Interviewer: The target is the UPF0122 protein SALLE_v1c06640 from Spiroplasma: MTSNFEKNDHVIELFDIYKNFLTTKQKQYFEFYFFEDFSLQEIAEEHQISRAAVSDSIKNAIKLLEECEEKVKLLKITQSIRNILEEYKDDADNKIKELINKIEKEI

The starting binder is a nanobody, numbered sequentially along its chain: EVQLVESGGGLVQAGGSLRLFCAASGFTIRSYIIAWLRQAPGKRREWVALITRSGGPYYADSVKDRFTISRDNAKNTVSLQMNSLKPEDTAIYFCARRIGRSDYLWGQGTQVTVSS

Backbone model:
Amino acid sequence: MTSNFEKNDHVIELFDIYKNFLTTKQKQYFEFYFFEDFSLQEIAEEHQISRAAVSDSIKNAIKLLEECEEKVKLLKITQSIRNILEEYKDDADNKIKELINKIEKEI
Amino acid sequence: EVQLVESGGGLVQAGGSLRLFCAASGFTIRSYIIAWLRQAPGKRREWVALITRSGGPYYADSVKDRFTISRDNAKNTVSLQMNSLKPEDTAIYFCARRIGRSDYLWGQGTQVTVSS
Repeated sequence: MTSNFEKNDHVIELFDIYKNFLTTKQKQYFEFYFFEDFSLQEIAEEHQISRAAVSDSIKNAIKLLEECEEKVKLLKITQSIRNILEEYKDDADNKIKELINKIEKEI
Repeated sequence: EVQLVESGGGLVQAGGSLRLFCAASGFTIRSYIIAWLRQAPGKRREWVALITRSGGPYYADSVKDRFTISRDNAKNTVSLQMNSLKPEDTAIYFCARRIGRSDYLWGQGTQVTVSS
């Protein structure tokens, strides 16, 4: 069972990839909670809604991000590609280093 | 031993620019979200920017479009380019490895002072 610490980091990586599938409010509450470290109550007071509504918005955003990754696997694929590229960096000549750099910019 | 060491702070005139660096040792920054936070005199530490493992940068509204965070995994460093500096940006700036929400491993900090 992964710790809450590891789960929180994972969801931020999913957000980085899939945030455009979220509503504006979902993105806003996610960012306040995970980046600004606002409590659910603080977000609720700022936006004049219930703490439960904020919590539900964040939970629904996380569920959507996880569903996107389950179906698309873009984070998994990108990390696999980065691991492959890392295998070759130390032994690569200048041409291969340039190729690695170009690929890393796209993923 | 896990360490983060900030550098590049100093005195700069309002409207000027400064580039901060954060060098990590004892761990690989590639595996972590890295953040910059700052603490002005008499104030609590506040988030400034973070960069995800995939390289996605995020910024507090107060610094958006003026600051740029970047990472160099090969050098095991993160930098913060600060443009159009204002006196309100005066603070000790900390590089931090994110362990979780509200849970960071901190560096020692570097002073940035912006004079008018």

Where do they meet?

Designer: On a largely helical, acidic face of the target, where Glu13, Asp16 and Asp37 lie near the hydrophobic Ile12, Phe15 and Phe35. The nanobody uses its CDR loops and framework Trp47. All structures and binding outcomes here come from computation, not experiment. Each round tests a change against the reference, the leading design at that point.

Interviewer: Would R101K, in CDR3, leave the nanobody binding any differently?

Designer: No, essentially no differently in the prediction, so Arg101 stays. Lysine keeps hydrogen bonds to the backbone of the target's Tyr33 and Phe38, but loses those to the Asp37 backbone and Tyr33 side chain. Those extra bonds apparently add little.

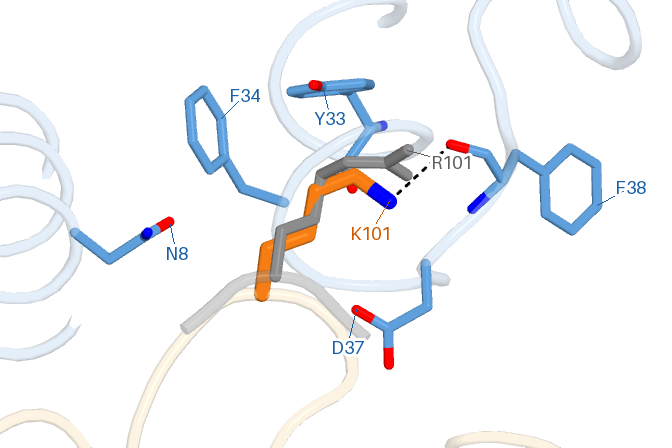
R101K near the target's Tyr33, Phe34, Asp37 and Phe38, with the old side chain gray, the new one orange and target residues blue. Dashes in these pictures mark polar contacts in a single prediction; the description keeps to bonds found in a majority of the models.

Interviewer: How's binding affected by R53I, in CDR2?

Designer: Positively, the model predicts, and this becomes the reference. Isoleucine gives up arginine's salt bridge with the target's Glu13, yet keeps the backbone hydrogen bond and still rests against that residue. The binder's Tyr104 also gains a hydrogen bond to the target's Asp37. An exposed salt bridge competes with water, so a compact, less flexible side chain may serve better here.

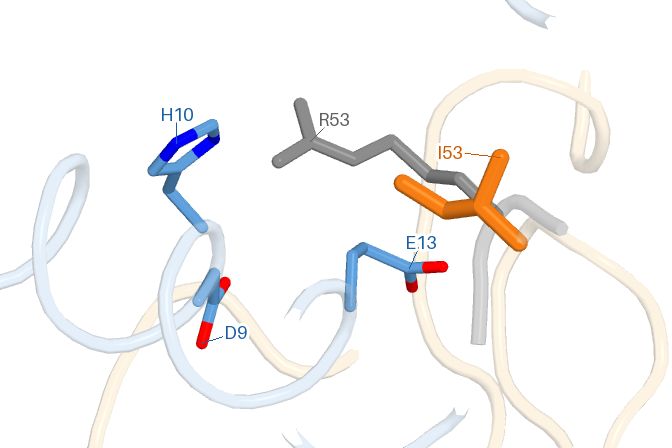
R53I beside the target's Asp9, His10 and Glu13.

Interviewer: Can you tell me whether S54R, next door, damages the interface?

Designer: It likely benefits binding, and joins R53I in the reference. Serine hydrogen-bonds to the target's Glu13. Arginine instead forms a salt bridge with Asp16, lies against Ile17 and hydrogen-bonds to the Ile107 backbone. Its length and positive charge seem well suited to this acidic stretch.

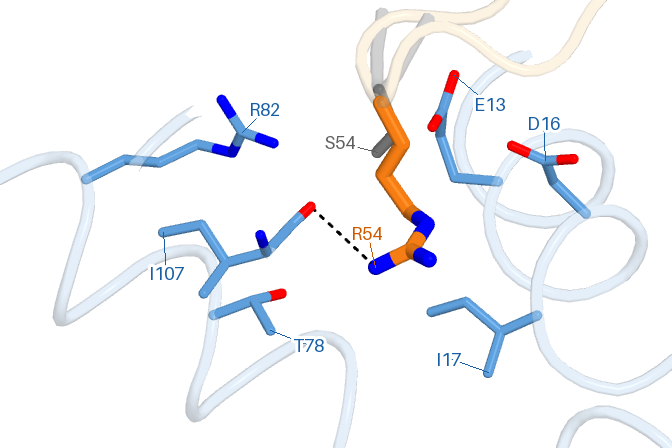
S54R among the target's Glu13, Asp16, Ile17 and Ile107.

Interviewer: Should D103W go into affinity maturation?

Designer: No; it is predicted to undermine binding, so Asp103 stays. Neither residue makes a lasting contact with the target from this CDR3 position, so the contacts don't explain the loss.

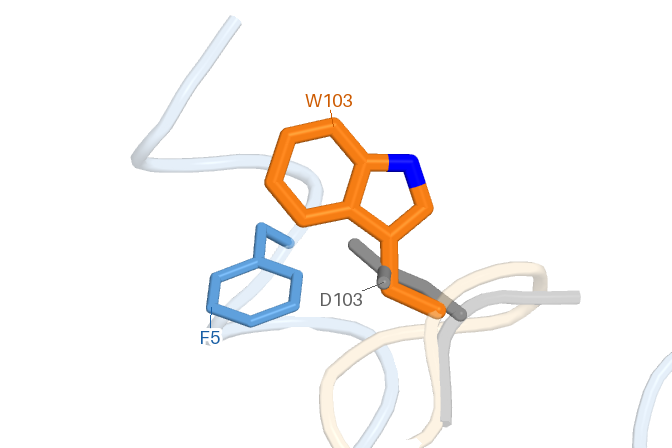
D103W, shown with the target's Phe5.

Interviewer: Any binding benefit from G100S?

Designer: No predicted benefit, no harm, and the reference keeps glycine. In CDR3, Gly100 only grazes the target's Asn8 and Asp9, and serine just brushes Asp9. There seems to be room for a small side chain, but the hydroxyl finds no partner.

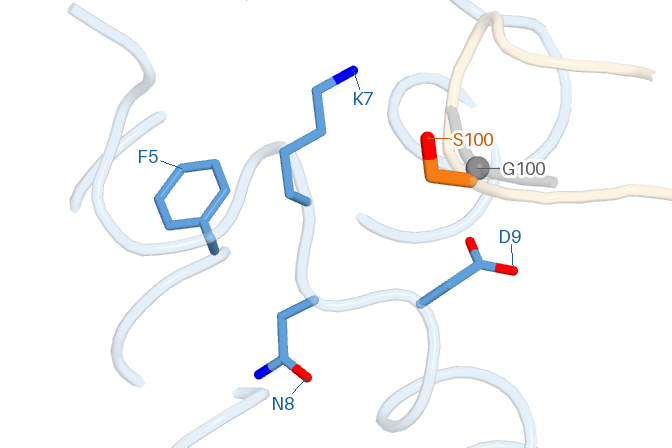
G100S near the target's Lys7, Asn8 and Asp9.

Interviewer: Would R54T make the nanobody bind any differently?

Designer: Yes, more weakly in the model, so Arg54 remains. Threonine hydrogen-bonds to the target's Asp16 and touches Arg82, but the salt bridge and the contacts with Ile17 and Ile107 disappear. Both serine and threonine trail arginine, suggesting that a short hydroxyl can't replace its reach and charge.

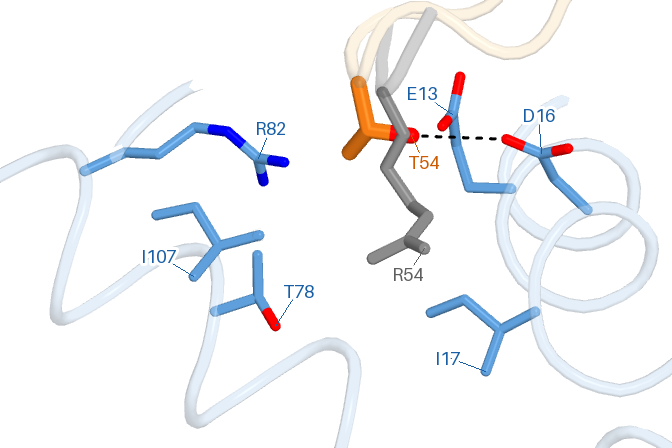
R54T with the target's Asp16, Ile17, Arg82 and Ile107.

Interviewer: How does R101S affect binding?

Designer: Positively, by prediction, and it enters the reference alongside R53I and S54R. Arginine holds the backbone of the target's Tyr33, Asp37 and Phe38. With serine, the pose shifts and position 101 hydrogen-bonds to the backbone of the target's Lys7 instead. The binder's Ile33 gains a backbone hydrogen bond to the target's Asp9, and the binder's Arg98 settles against Lys7. I infer that a long side chain, whether arginine or lysine, holds the nanobody in a less favorable position.

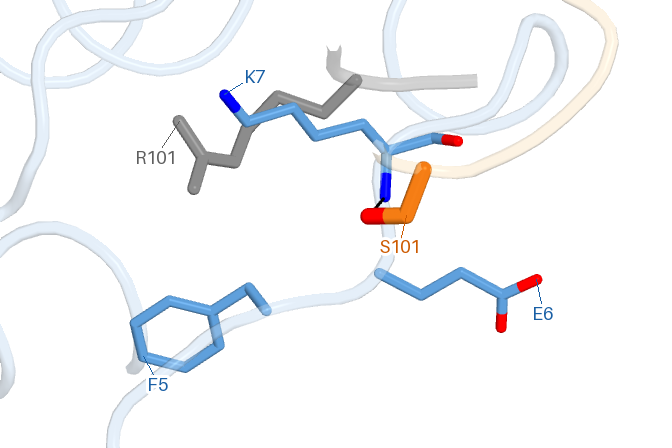
R101S near the target's Phe5, Glu6 and Lys7, with the old binder laid onto the new pose.

Interviewer: Does I33M, in CDR1, damage the interface?

Designer: Yes, binding likely suffers, and isoleucine stays. Methionine still touches the target's Asp9, Ile12 and Glu13, but the backbone hydrogen bond to Asp9 goes. A new contact between the binder's Arg30 and the target's Lys89 doesn't make up the difference. Isoleucine's compact, branched shape may seat the loop better than a flexible chain does.

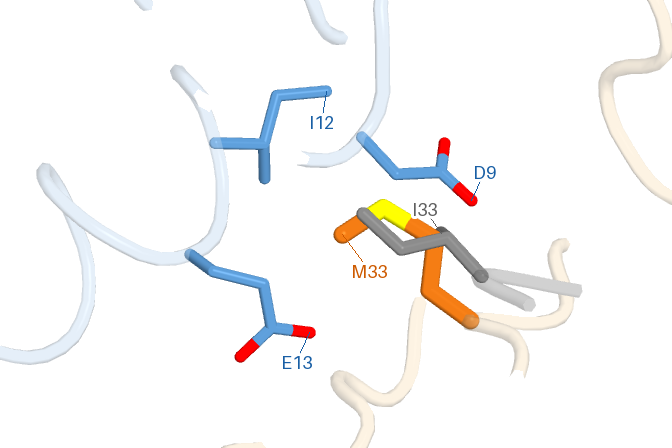
I33M against the target's Asp9, Ile12 and Glu13.

Interviewer: Should R98P, in CDR3, be carried into maturation?

Designer: No; it seems to undermine binding severely, and the model can no longer place the nanobody reliably. The binder keeps Arg98, which forms a salt bridge with the target's Asp37, hydrogen-bonds to the Phe34 backbone and lies along Lys7 and Asn8. Proline can supply neither the charge nor the hydrogen bond, and it may also distort the base of the loop.

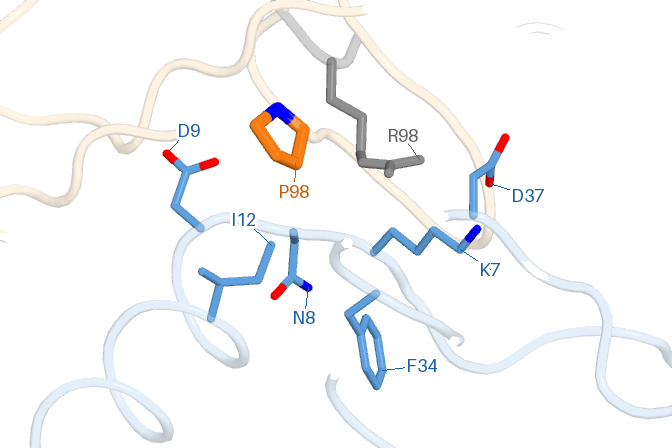
R98P with the target's Lys7, Asn8, Phe34 and Asp37.

Interviewer: Any benefit from I33F?

Designer: None. It's a large predicted liability, so Ile33 stays. Phenylalanine meets the target's Ile12 and Glu13 but loses Asp9, backbone hydrogen bond included. The binder's Ile53 loses its backbone bond to Glu13, while its Arg30 and Arg54 lose close contact with the target's Glu86 and Asp16, respectively, though Arg54 gains a bond to the Ile107 backbone. The ring probably crowds the site and displaces neighboring residues. As with methionine, being hydrophobic isn't enough.

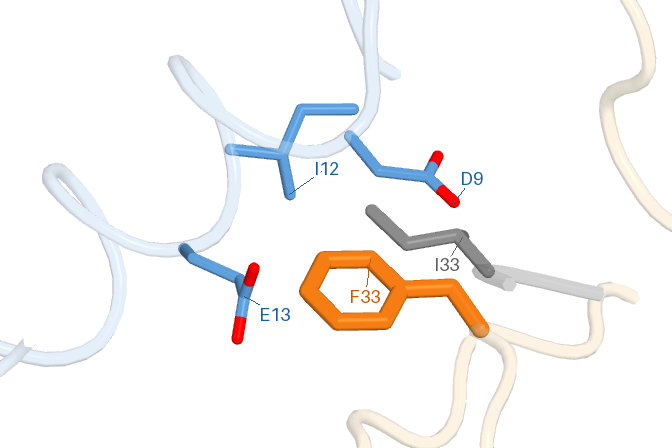
I33F beside the target's Asp9, Ile12 and Glu13.

Interviewer: Would Y104N, in CDR3, leave binding any different?

Designer: Yes, it is expected to be weaker, and tyrosine is kept. Tyr104 hydrogen-bonds to the target's Asp37, whereas asparagine, presumably too short, makes no stable contact. The binder also loses the Ile33 bond to Asp9 and the contacts that Arg98 and Ser101 make with Lys7. Those are the interactions that arrive with R101S, so tyrosine may help support that pose.

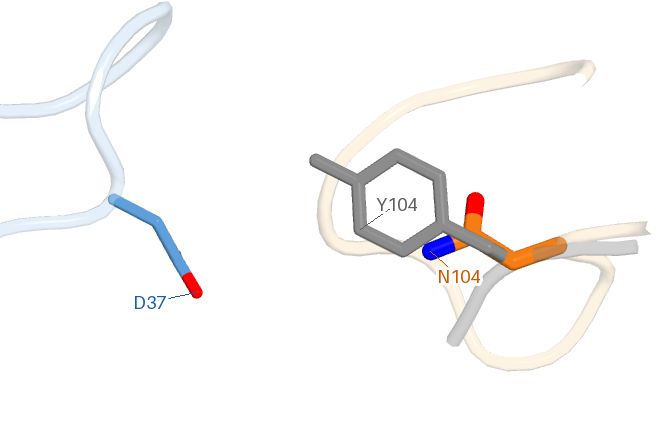
Y104N, shown with the target's Asp37.

Interviewer: How's binding affected by T52L, in CDR2?

Designer: Very negatively in the prediction, with no trustworthy arrangement of the complex, so threonine stays. Thr52 sits against the target's Asp16 and hydrogen-bonds to it. Leucine has no hydroxyl and would put a larger, greasy group beside that carboxylate. Either could account for the loss.

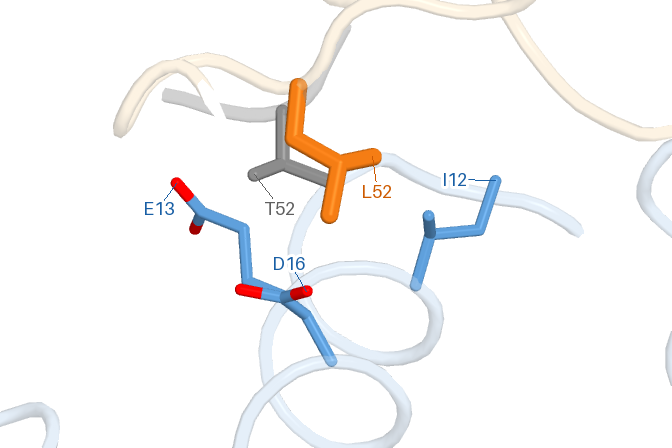
T52L near the target's Ile12, Glu13 and Asp16.

Interviewer: Can you say whether S101L harms the interface?

Designer: Yes, binding likely suffers, and Ser101 remains. Leucine leans on the target's Glu6 but loses serine's hydrogen bond to the Lys7 backbone, and the binder's Arg98 loses its Lys7 contact too. With arginine, lysine and leucine all behind serine, this position appears to prefer a small, polar side chain.

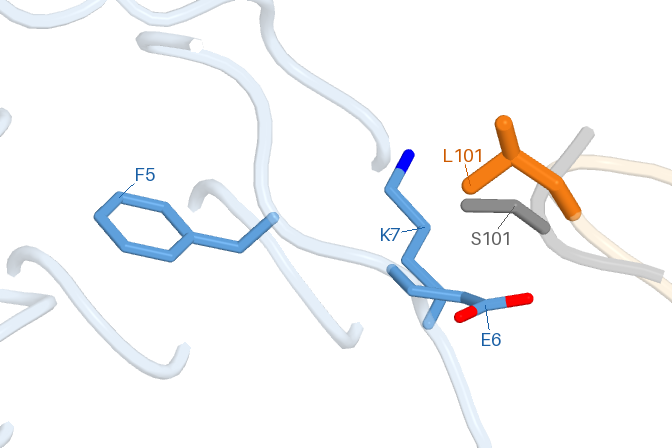
S101L beside the target's Phe5, Glu6 and Lys7.

Interviewer: Should G56D, in CDR2, go into maturation?

Designer: It's optional; predicted binding seems unaffected, and the reference keeps glycine. Gly56 hardly reaches the target's Asp16, while aspartate presses against it, bringing two negative charges together. The binder's Arg54 loses its close fit against Asp16, and its Arg30 loses some contact with the target's Glu86 and nears the like-charged Arg82. That sounds unfavorable, so the contacts don't account for the tolerance.

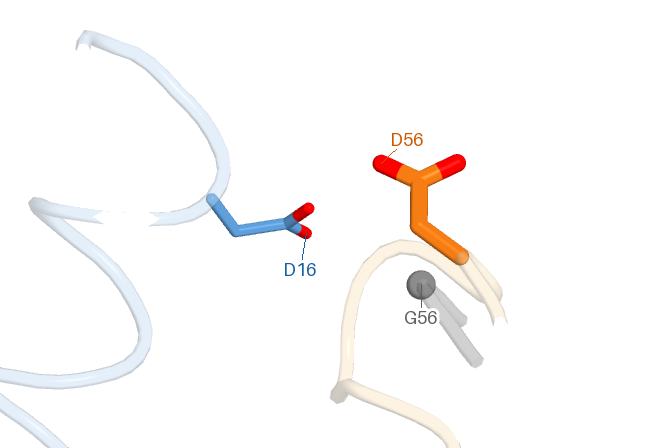
G56D next to the target's Asp16.

Interviewer: Any binding benefit from Y58S, also in CDR2?

Designer: None. The model makes it a major liability, so tyrosine stays. Tyr58 nestles against the target's Phe15, Asp16 and Phe35, and hydrogen-bonds to Asp16 and Lys19. Serine only skims Lys19 and Phe35. The binder's Ile33 also loses its bond to Asp9, and its Arg54 fits less closely against Asp16. The ring probably does two jobs, covering hydrophobic surface and carrying the hydroxyl out to its partners.

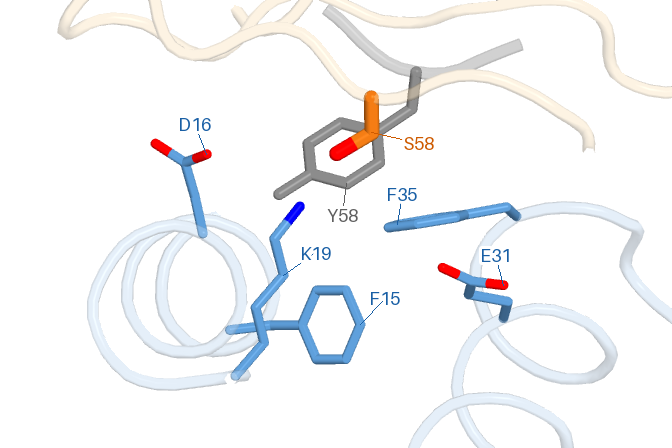
Y58S among the target's Phe15, Asp16, Lys19 and Phe35.

Interviewer: Would T52H leave the nanobody binding any differently?

Designer: Yes, far more weakly by prediction, and the model can't settle on a pose. Thr52 is kept. Histidine can form hydrogen bonds, yet it doesn't stand in for threonine against the target's Asp16. Since leucine fares badly too, this spot probably needs a small side chain with a precisely placed hydroxyl.

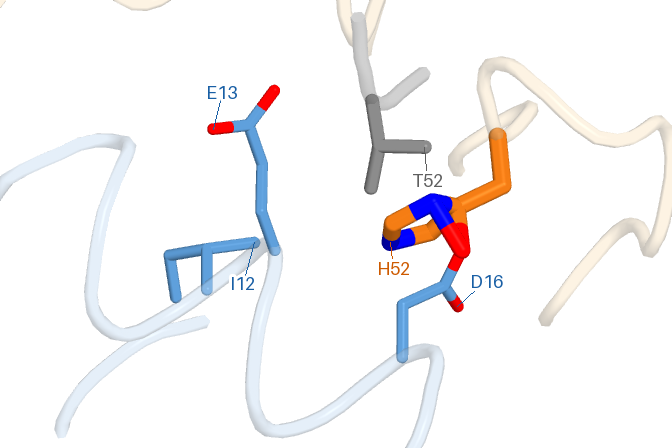
T52H near the target's Ile12, Glu13 and Asp16.

Interviewer: Which design comes out best overall?

Designer: The one carrying R53I, S54R and R101S. Its interface is modelled with confidence, and it is predicted to bind far better than the starting nanobody.

Its sequence is: EVQLVESGGGLVQAGGSLRLFCAASGFTIRSYIIAWLRQAPGKRREWVALITIRGGPYYADSVKDRFTISRDNAKNTVSLQMNSLKPEDTAIYFCARRIGSSDYLWGQGTQVTVSS

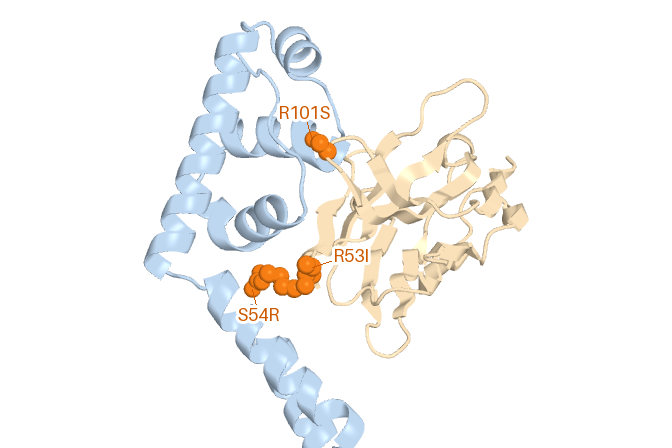
The whole final complex, with the target pale blue, the binder pale orange and the side chains that differ from the start as orange spheres.

Interviewer: So what does this target want from a binder?

Designer: The predictions favor three CDR2 side chains gathered around the target's Asp16: a small hydroxyl at 52, a long positive residue at 54, and tyrosine at 58, which also covers Phe15 and Phe35. At the target's Asp37, they favor the binder's Arg98 and Tyr104. Compact isoleucines at binder positions 33 and 53 suit the helix bearing Asp9, Ile12 and Glu13, and serine at 101 suits the Lys7 backbone.

The binder's Trp47 and Leu50 also contact Phe35, and its Arg30 and Arg44 form salt bridges with Glu86 and Glu42, but no round tests those positions. Positions 56 and 100 tolerate the changes tried without gaining from them.

The predictions argue against extra bulk at 33, 52 or 101, shortening 54, 58 or 104, proline at 98 and tryptophan at 103. Even on this acidic face, they favor positive charge only in particular places: arginine does best at 54 and 98, while smaller, uncharged residues do better at 53 and 101.